Editing an antibody against a bacterial acyl carrier protein

The target is a bacterial acyl carrier protein: MKETKQLLKDLKNLISKETGVSREEIALNSHFEEDLNIDTFEFANLMISVEEVFNVEINPEDIEKIKTVQNLLHFLEDNL

The starting binder is an antibody Fv: VH: EVKLQESGPSLVKPSQTLSLTCSVTGDTRGLFAWSWIRQFPGNRLEYMGFVGTDGKKYYNPSLKSRISITRDTSKNQYYLDLNSVTTEDTAVYYCANFRLGYWGQGTTVTVSS VL: DIELTQSPATLSVTPGNSVSISCRASQSVLHNSGQNRLFWYQQKSHESPRLLIKYASELVSGIPSRFSGSGSGTDFTLSINSVETEDLAVYFCQQSLESNRTFGGGTKLEIK

A model of the two together, with the target as the first chain:
């Protein structure tokens, strides 16, 4: 609970820093492309930052499943 | 540490397909996507495109009908195919990561009859 | 395409003096995040480009502090304070605002 809250906070900060999307606009159910307007180029850049900041590996099969902030948070919880 | 190495023919005839391989070694898991860049005689650099882990690709519009960038994740290899080459495609070809911070040494390709 | 125009095309300098290289973009490269997606590269003879400055002003780790970058939007400058002989190279600006990345034409730094 406490660890998940901190992880979500860190994730929202990273998304906002890399894309310029306001932290207040980022919710768990936010879809990166459809809701946050993060296009292919920006999404690739964001995923690289996620791998670097959280020291994780995102494989092709993982990336295909990451559509929402919640999907990414779940991936991080499982791989940290 | 990541290392990139381009390989392929140094001489290609006009109208043929130029095919190059980028082999990536070292810690590549933190480097998500890979790019191809070429440098013409006279130093001009041209970004050719990328392929990412999400399977999405970008090709420079000037090359769109002729270019293909593909990958084999099991070999950590990335490929460039450029169709229907002319002498104007003579250049040094580089592979690089998505953020263009890591570049290979480059491979010189001459297109000549 | 965002065209990057570098000036001058060639500089000649005595070691110890300082130089500045200009890069002008045809459109702003200031990203919605507040970051300028403008980068500087050094290319020595027979070598691949080496990244010096990211995001207009952020010095890459391992690059000597005599290199610095400044500017925003459309006008950018690479500065080399107290040029050394190993700085003989061609310098490029590069923008990554969008997928259609472009490079400046290059500035050749010659040592007198």
């Amino acid at each position: 609970m406490k660890e998940t809250k901190q992880l979500l906070k860190d994730l929202k900060n990273l998304i906002s820093k890399e894309t310029g999307v306001s932290r207040e606009e980022i919710a768990l159910n936010s879809h990166f492309e459809e809701d946050l307007n993060i296009d292919t180029f920006e999404f690739a850049n964001l995923m690289i930052s996620v791998e670097e900041v959280f020291n994780v590996e995102i494989n092709p099969e993982d990336i295909e499943k990451i559509k929402t902030v919640q999907n990414l948070l779940h991936f991080l919880e499982d791989n940290l | 540490e990541v290392k990139l190495q381009e390989s392929g023919p140094s001489l290609v005839k006009p109208s043929q397909t130029l095919s190059l391989t980028c082999s990536v070694t070292g810690d590549t898991r933190g480097l998500f996507a890979w790019s191809w860049i070429r440098q013409f005689p006279g130093n001009r650099l041209e970004y050719m495109g990328f392929v990412g882990t999400d399977g999405k690709k970008y090709y420079n519009p000037s090359l769109k009908s002729r270019i293909s960038i593909t990958r084999d994740t099991s070999k950590n290899q990335y490929y460039l195919d450029l169709n229907s080459v002319t002498t104007e495609d003579t250049a040094v070809y580089y592979c690089a990561n998505f953020r263009l911070g890591y570049w290979g040494q480059g491979t010189t390709v001459t297109v000549s009859s | 395409d965002i065209e990057l125009t570098q000036s001058p095309a060639t500089l000649s300098v005595t070691p110890g003096n300082s130089v500045s290289i200009s890069c002008r973009a045809s459109q702003s490269v200031l990203h919605n995040s507040g970051q300028n997606r403008l980068f500087w590269y050094q290319q020595k003879s027979h070598e691949s480009p080496r990244l010096l400055i990211k995001y207009a002003s952020e010095l890459v780790s391992g690059i000597p502090s005599r290199f610095s970058g400044s500017g925003s939007g459309t006008d950018f400058t690479l500065s080399i304070n107290s040029v050394e002989t190993e700085d003989l190279a061609v310098y490029f600006c590069q923008q990554s605002l969008e997928s259609n990345r472009t490079f400046g034409g290059g500035t050749k730094l010659e040592i007198k």

The site is a mostly helical surface where the target's nonpolar F41, A44, M47, I48 and I63 lie among glutamates. At the start, heavy F32, heavy F50 and heavy F98 cover this patch, while heavy R99 pairs with the target's E52.

Binder residues are always marked heavy or light, and all others belong to the target. Numbering is sequential along each chain. Every structure and outcome here is computed, and none comes from an experiment.

Problem: What does light S99A, in CDR-L3, do to the starting design?

Solution: It is predicted to strengthen binding. Serine only grazes F41, whereas alanine packs against it, plausibly because a small nonpolar group suits the ring. This candidate becomes the current lead.

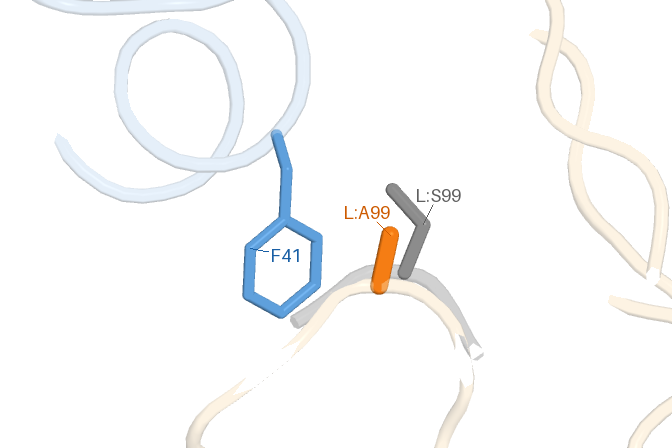
Light S99A beside target F41, with the old side chain gray, the new one orange and the target blue. Throughout, dashed lines are the polar contacts of just the one model drawn; the text counts only contacts that most of the models share.

Problem: How do heavy G30R in CDR-H1 and heavy F50V and D54N in CDR-H2 fare together?

Solution: They are expected to reduce affinity sharply, and the lead stays. In the lead, these positions provide a backbone hydrogen bond to E51 and packing against T40, F41 and I63. The candidate cannot be placed reliably on the target, so its contacts offer no explanation.

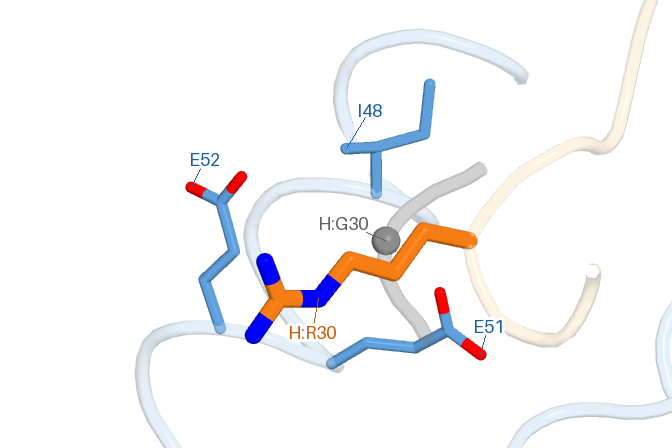
Heavy G30R with target I48, E51 and E52.

Problem: What follows from heavy F98P, in CDR-H3?

Solution: The edit is predicted to weaken binding greatly and is dropped. Phenylalanine lies against F41, A44, N45 and I48, while proline just brushes F41 in a different binding pose. Losing the broad ring is a likely cause, and proline may also distort the loop.

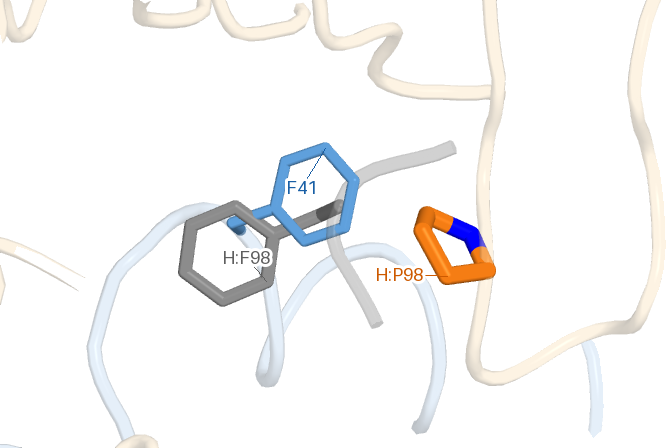
Heavy F98P near target F41, with the old binder laid onto the new pose.

Problem: And heavy F98Y, at the same position?

Solution: This too is expected to reduce affinity severely, leaving the lead unchanged. No trustworthy pose emerges. Tyrosine adds only a hydroxyl, so the surface around F41, A44, N45 and I48 may lack room or a partner for that polar group.

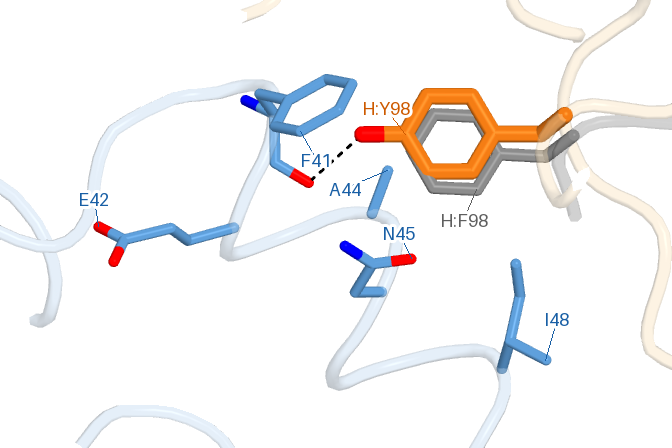
Heavy F98Y with target F41, E42, A44, N45 and I48.

Problem: What happens when heavy G30A and F50L join light N32D, in CDR-L1?

Solution: Binding is predicted to weaken greatly, so none is kept. Heavy A30 loses glycine's backbone hydrogen bond to E51, and heavy L50 keeps F41 but gives up T40. Light D32, like the asparagine before it, only skims G20. Heavy D54 also leaves I63. The blame cannot be assigned to one edit.

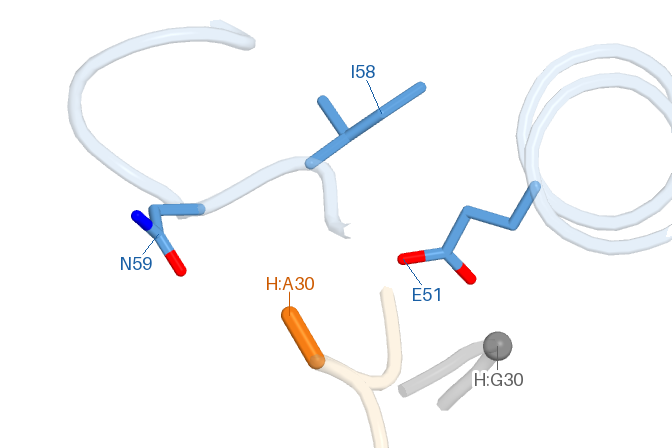
Heavy G30A near target E51, I58 and N59, with the old binder laid onto the new pose.

Problem: How does heavy F32W, in CDR-H1, compare with the current lead?

Solution: It is expected to enhance affinity and is carried forward. Tryptophan keeps the packing against A44, M47, I48 and I63, reaches I58 and hydrogen-bonds to E51. A larger ring with an NH donor seems well suited to a nonpolar patch with an acidic edge. The pose also shifts: the backbone of heavy G30 trades E51 for N59, and heavy K56 forms a salt bridge with E33 and no longer sits near the like-charged K67.

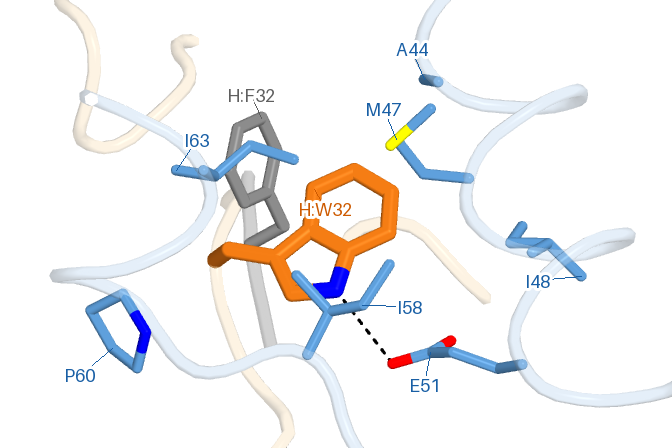
Heavy F32W among target A44, M47, I48, E51, I58 and I63, with the old binder laid onto the new pose.

Problem: What comes of combining heavy G52V and D54N, in CDR-H2, with light N32L?

Solution: Together they are predicted to strengthen binding, making this candidate the current lead. Heavy V52 packs against I63, where glycine had no steady contact, while heavy N54 gives up I63 and stays against E64. Light L32 turns a glancing touch of K17 into packing with K17 and G20. Added nonpolar contact and the removal of a negative charge beside E64 could both help, but no edit is tested alone.

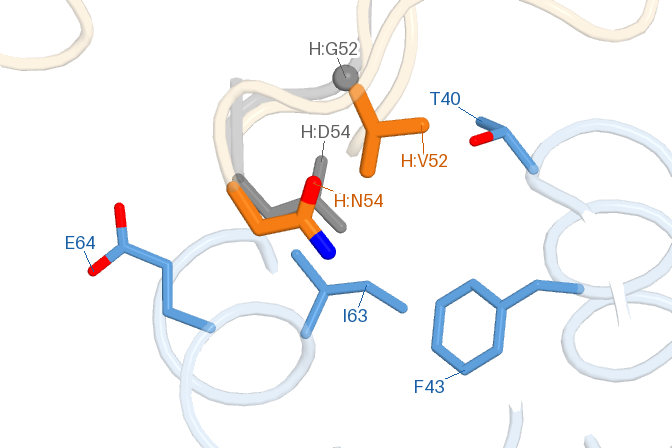
Heavy D54N and G52V with target T40, F43, I63 and E64.

Problem: What is the effect of heavy K57S, in CDR-H2?

Solution: Predicted binding is about the same, and the lead keeps its lysine. Both side chains merely graze T40, which suggests that little depends on either.

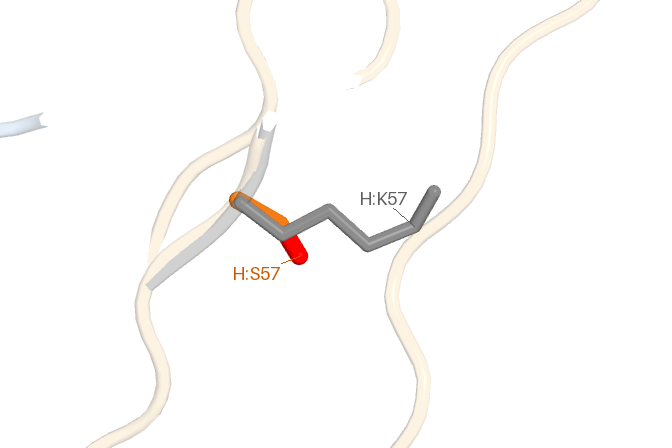
Heavy K57S, with no target residue close enough to draw.

Problem: How does the design respond to heavy W32P?

Solution: Proline is expected to reduce affinity greatly, so tryptophan stays. Of the ring's broad packing, only the contact with I48 survives, and the hydrogen bond to E51 disappears. Heavy G30 also loses N59, heavy V52 loses I63, and light Y55 loses its hydrogen bond to E52. The ring may help seat the surrounding loops, though proline's rigid backbone could also disturb them.

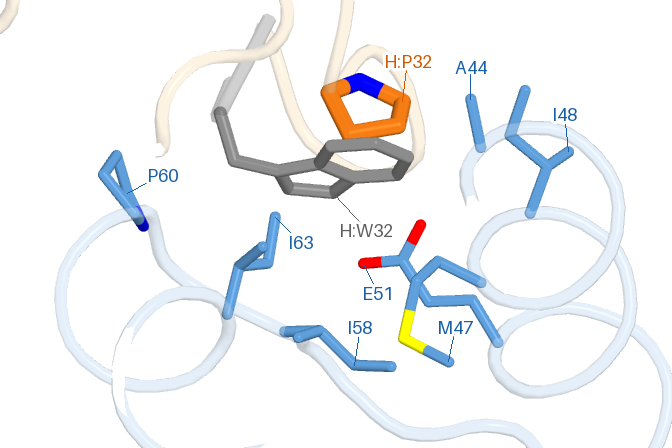
Heavy W32P among target A44, M47, I48, E51, I58 and I63.

Problem: What about heavy F50Y and R99L, together with light Y55F in CDR-L2?

Solution: The combination is predicted to weaken binding substantially and is set aside. In CDR-H3, heavy L99 still meets I48 but cannot make arginine's salt bridges to E51 and E52. Light F55 loses tyrosine's hydrogen bond and packing with E52. Heavy Y50 keeps its packing and adds a hydrogen bond to the backbone of F41. The lost charge pairing is a plausible cause, though other contacts change too.

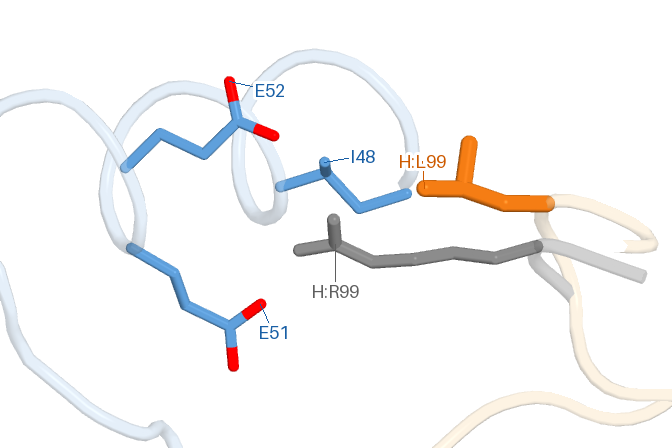
Heavy R99L with target I48, E51 and E52.

Problem: Where do heavy N54R and F98W, plus light R101G in CDR-L3, take the design?

Solution: They are expected to reduce affinity steeply, and the lead stands. Heavy position 54 moves from E64 to L80, and light G101 loses arginine's packing against F41. Heavy W98 meets N55 instead of the patch around F41 and I48. The larger ring may not fit the old site, but the accompanying edits leave that uncertain.

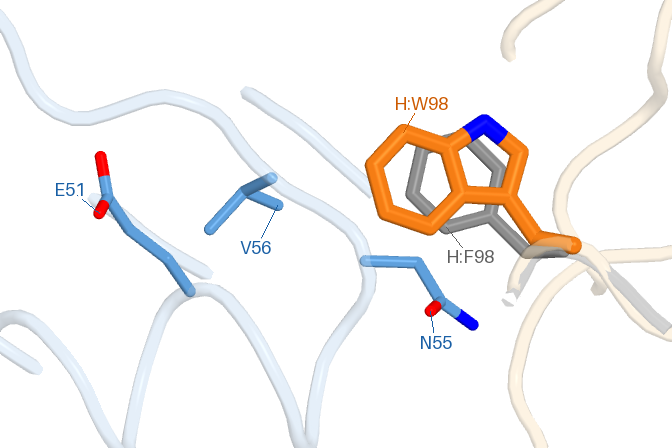
Heavy F98W near target E51, N55 and V56, with the old binder laid onto the new pose.

Problem: What does light Y55T do?

Solution: It leaves expected affinity essentially unchanged and is not adopted. Threonine loses the hydrogen bond and packing with E52, while light L32 gains contact with E18. Either the tyrosine contributes little or the new contact offsets its loss.

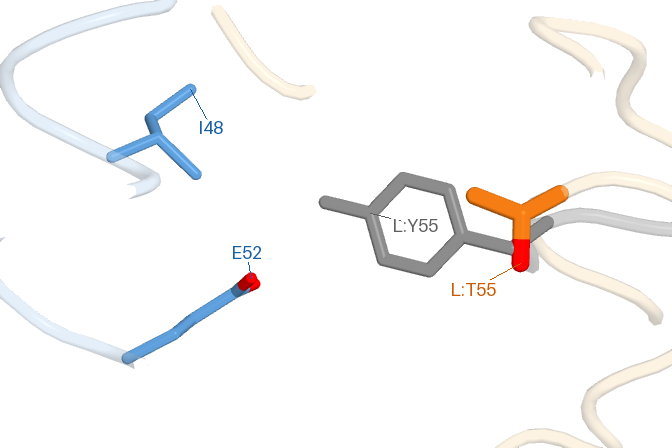
Light Y55T with target I48 and E52.

Problem: What happens when light A99S restores the original serine?

Solution: Predicted binding holds roughly steady, and alanine remains in the lead. Both residues now pack against F41, so alanine's earlier advantage appears to depend on the surrounding interface.

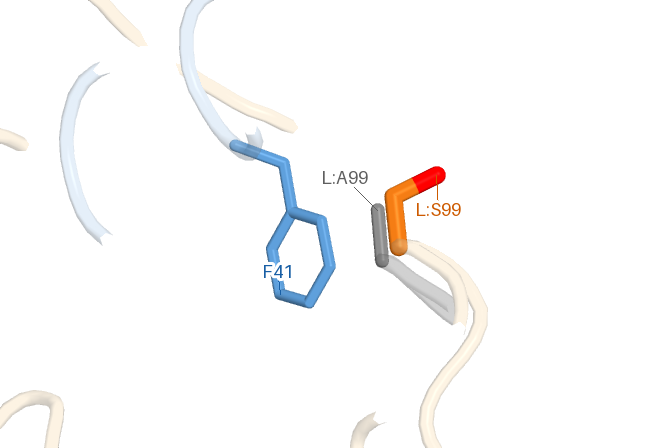
Light A99S beside target F41.

Problem: How does heavy L31F, in CDR-H1, fare?

Solution: Little change in affinity is expected, and leucine stays. Both residues only brush I58 and P60, so the aromatic ring apparently finds no extra surface to cover.

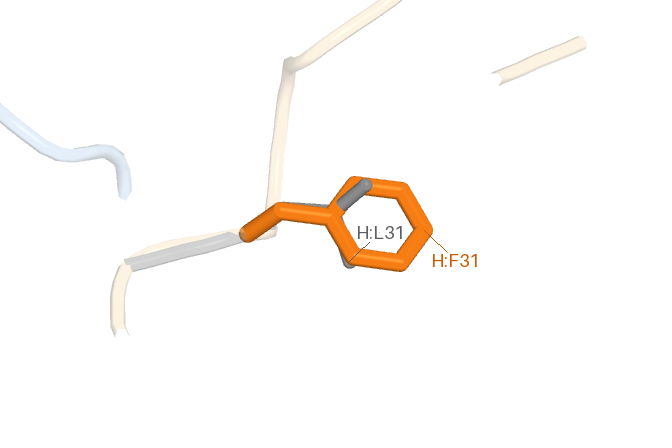
Heavy L31F, with no target residue near enough to draw.

Problem: What does heavy T28V do in the same loop?

Solution: Binding is predicted to stay about level, so the lead is retained. Threonine and the similarly shaped valine both skim P60. Light Y55 loses its packing with E52 at no evident cost.

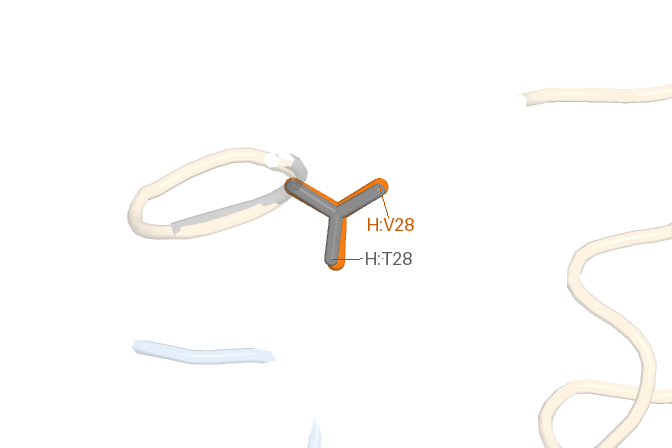
Heavy T28V, with no target residue within drawing range.

The best design overall carries heavy F32W, G52V and D54N with light N32L and S99A. Together these edits are predicted to strengthen binding greatly over the start, and the interface is modelled with confidence.

Its sequence is: VH: EVKLQESGPSLVKPSQTLSLTCSVTGDTRGLWAWSWIRQFPGNRLEYMGFVVTNGKKYYNPSLKSRISITRDTSKNQYYLDLNSVTTEDTAVYYCANFRLGYWGQGTTVTVSS VL: DIELTQSPATLSVTPGNSVSISCRASQSVLHLSGQNRLFWYQQKSHESPRLLIKYASELVSGIPSRFSGSGSGTDFTLSINSVETEDLAVYFCQQSLEANRTFGGGTKLEIK

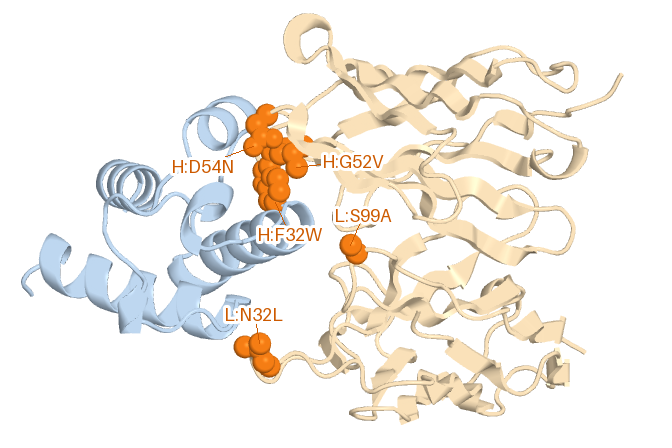
The final complex, with the target pale blue, the binder pale orange and the side chains that differ from the start as orange spheres.

For this target, the predictions favor well-fitted aromatic rings over the nonpolar patch. Tryptophan at heavy 32 spans A44, M47, I48, I58 and I63 while bonding to E51, and phenylalanine at heavy 98 covers F41, A44, N45 and I48. Heavy F50, light R101 and a small residue at light 99 complete the packing around F41.

Around that core, the favored design meets glutamates with positive charges: heavy R99 with E51 and E52, heavy K56 with E33, and light R37 with E18. Nonpolar side chains at heavy 52 and light 32 and a neutral one at heavy 54 are favored as a group. Heavy 28, 31 and 57 and light 55 tolerate the replacements tried.

The predictions argue against proline at heavy 32 or 98, and against even tyrosine at heavy 98. Tryptophan there also calls for caution, as does replacing heavy G30, heavy F50, heavy R99 or light R101, although that evidence comes only from combined edits.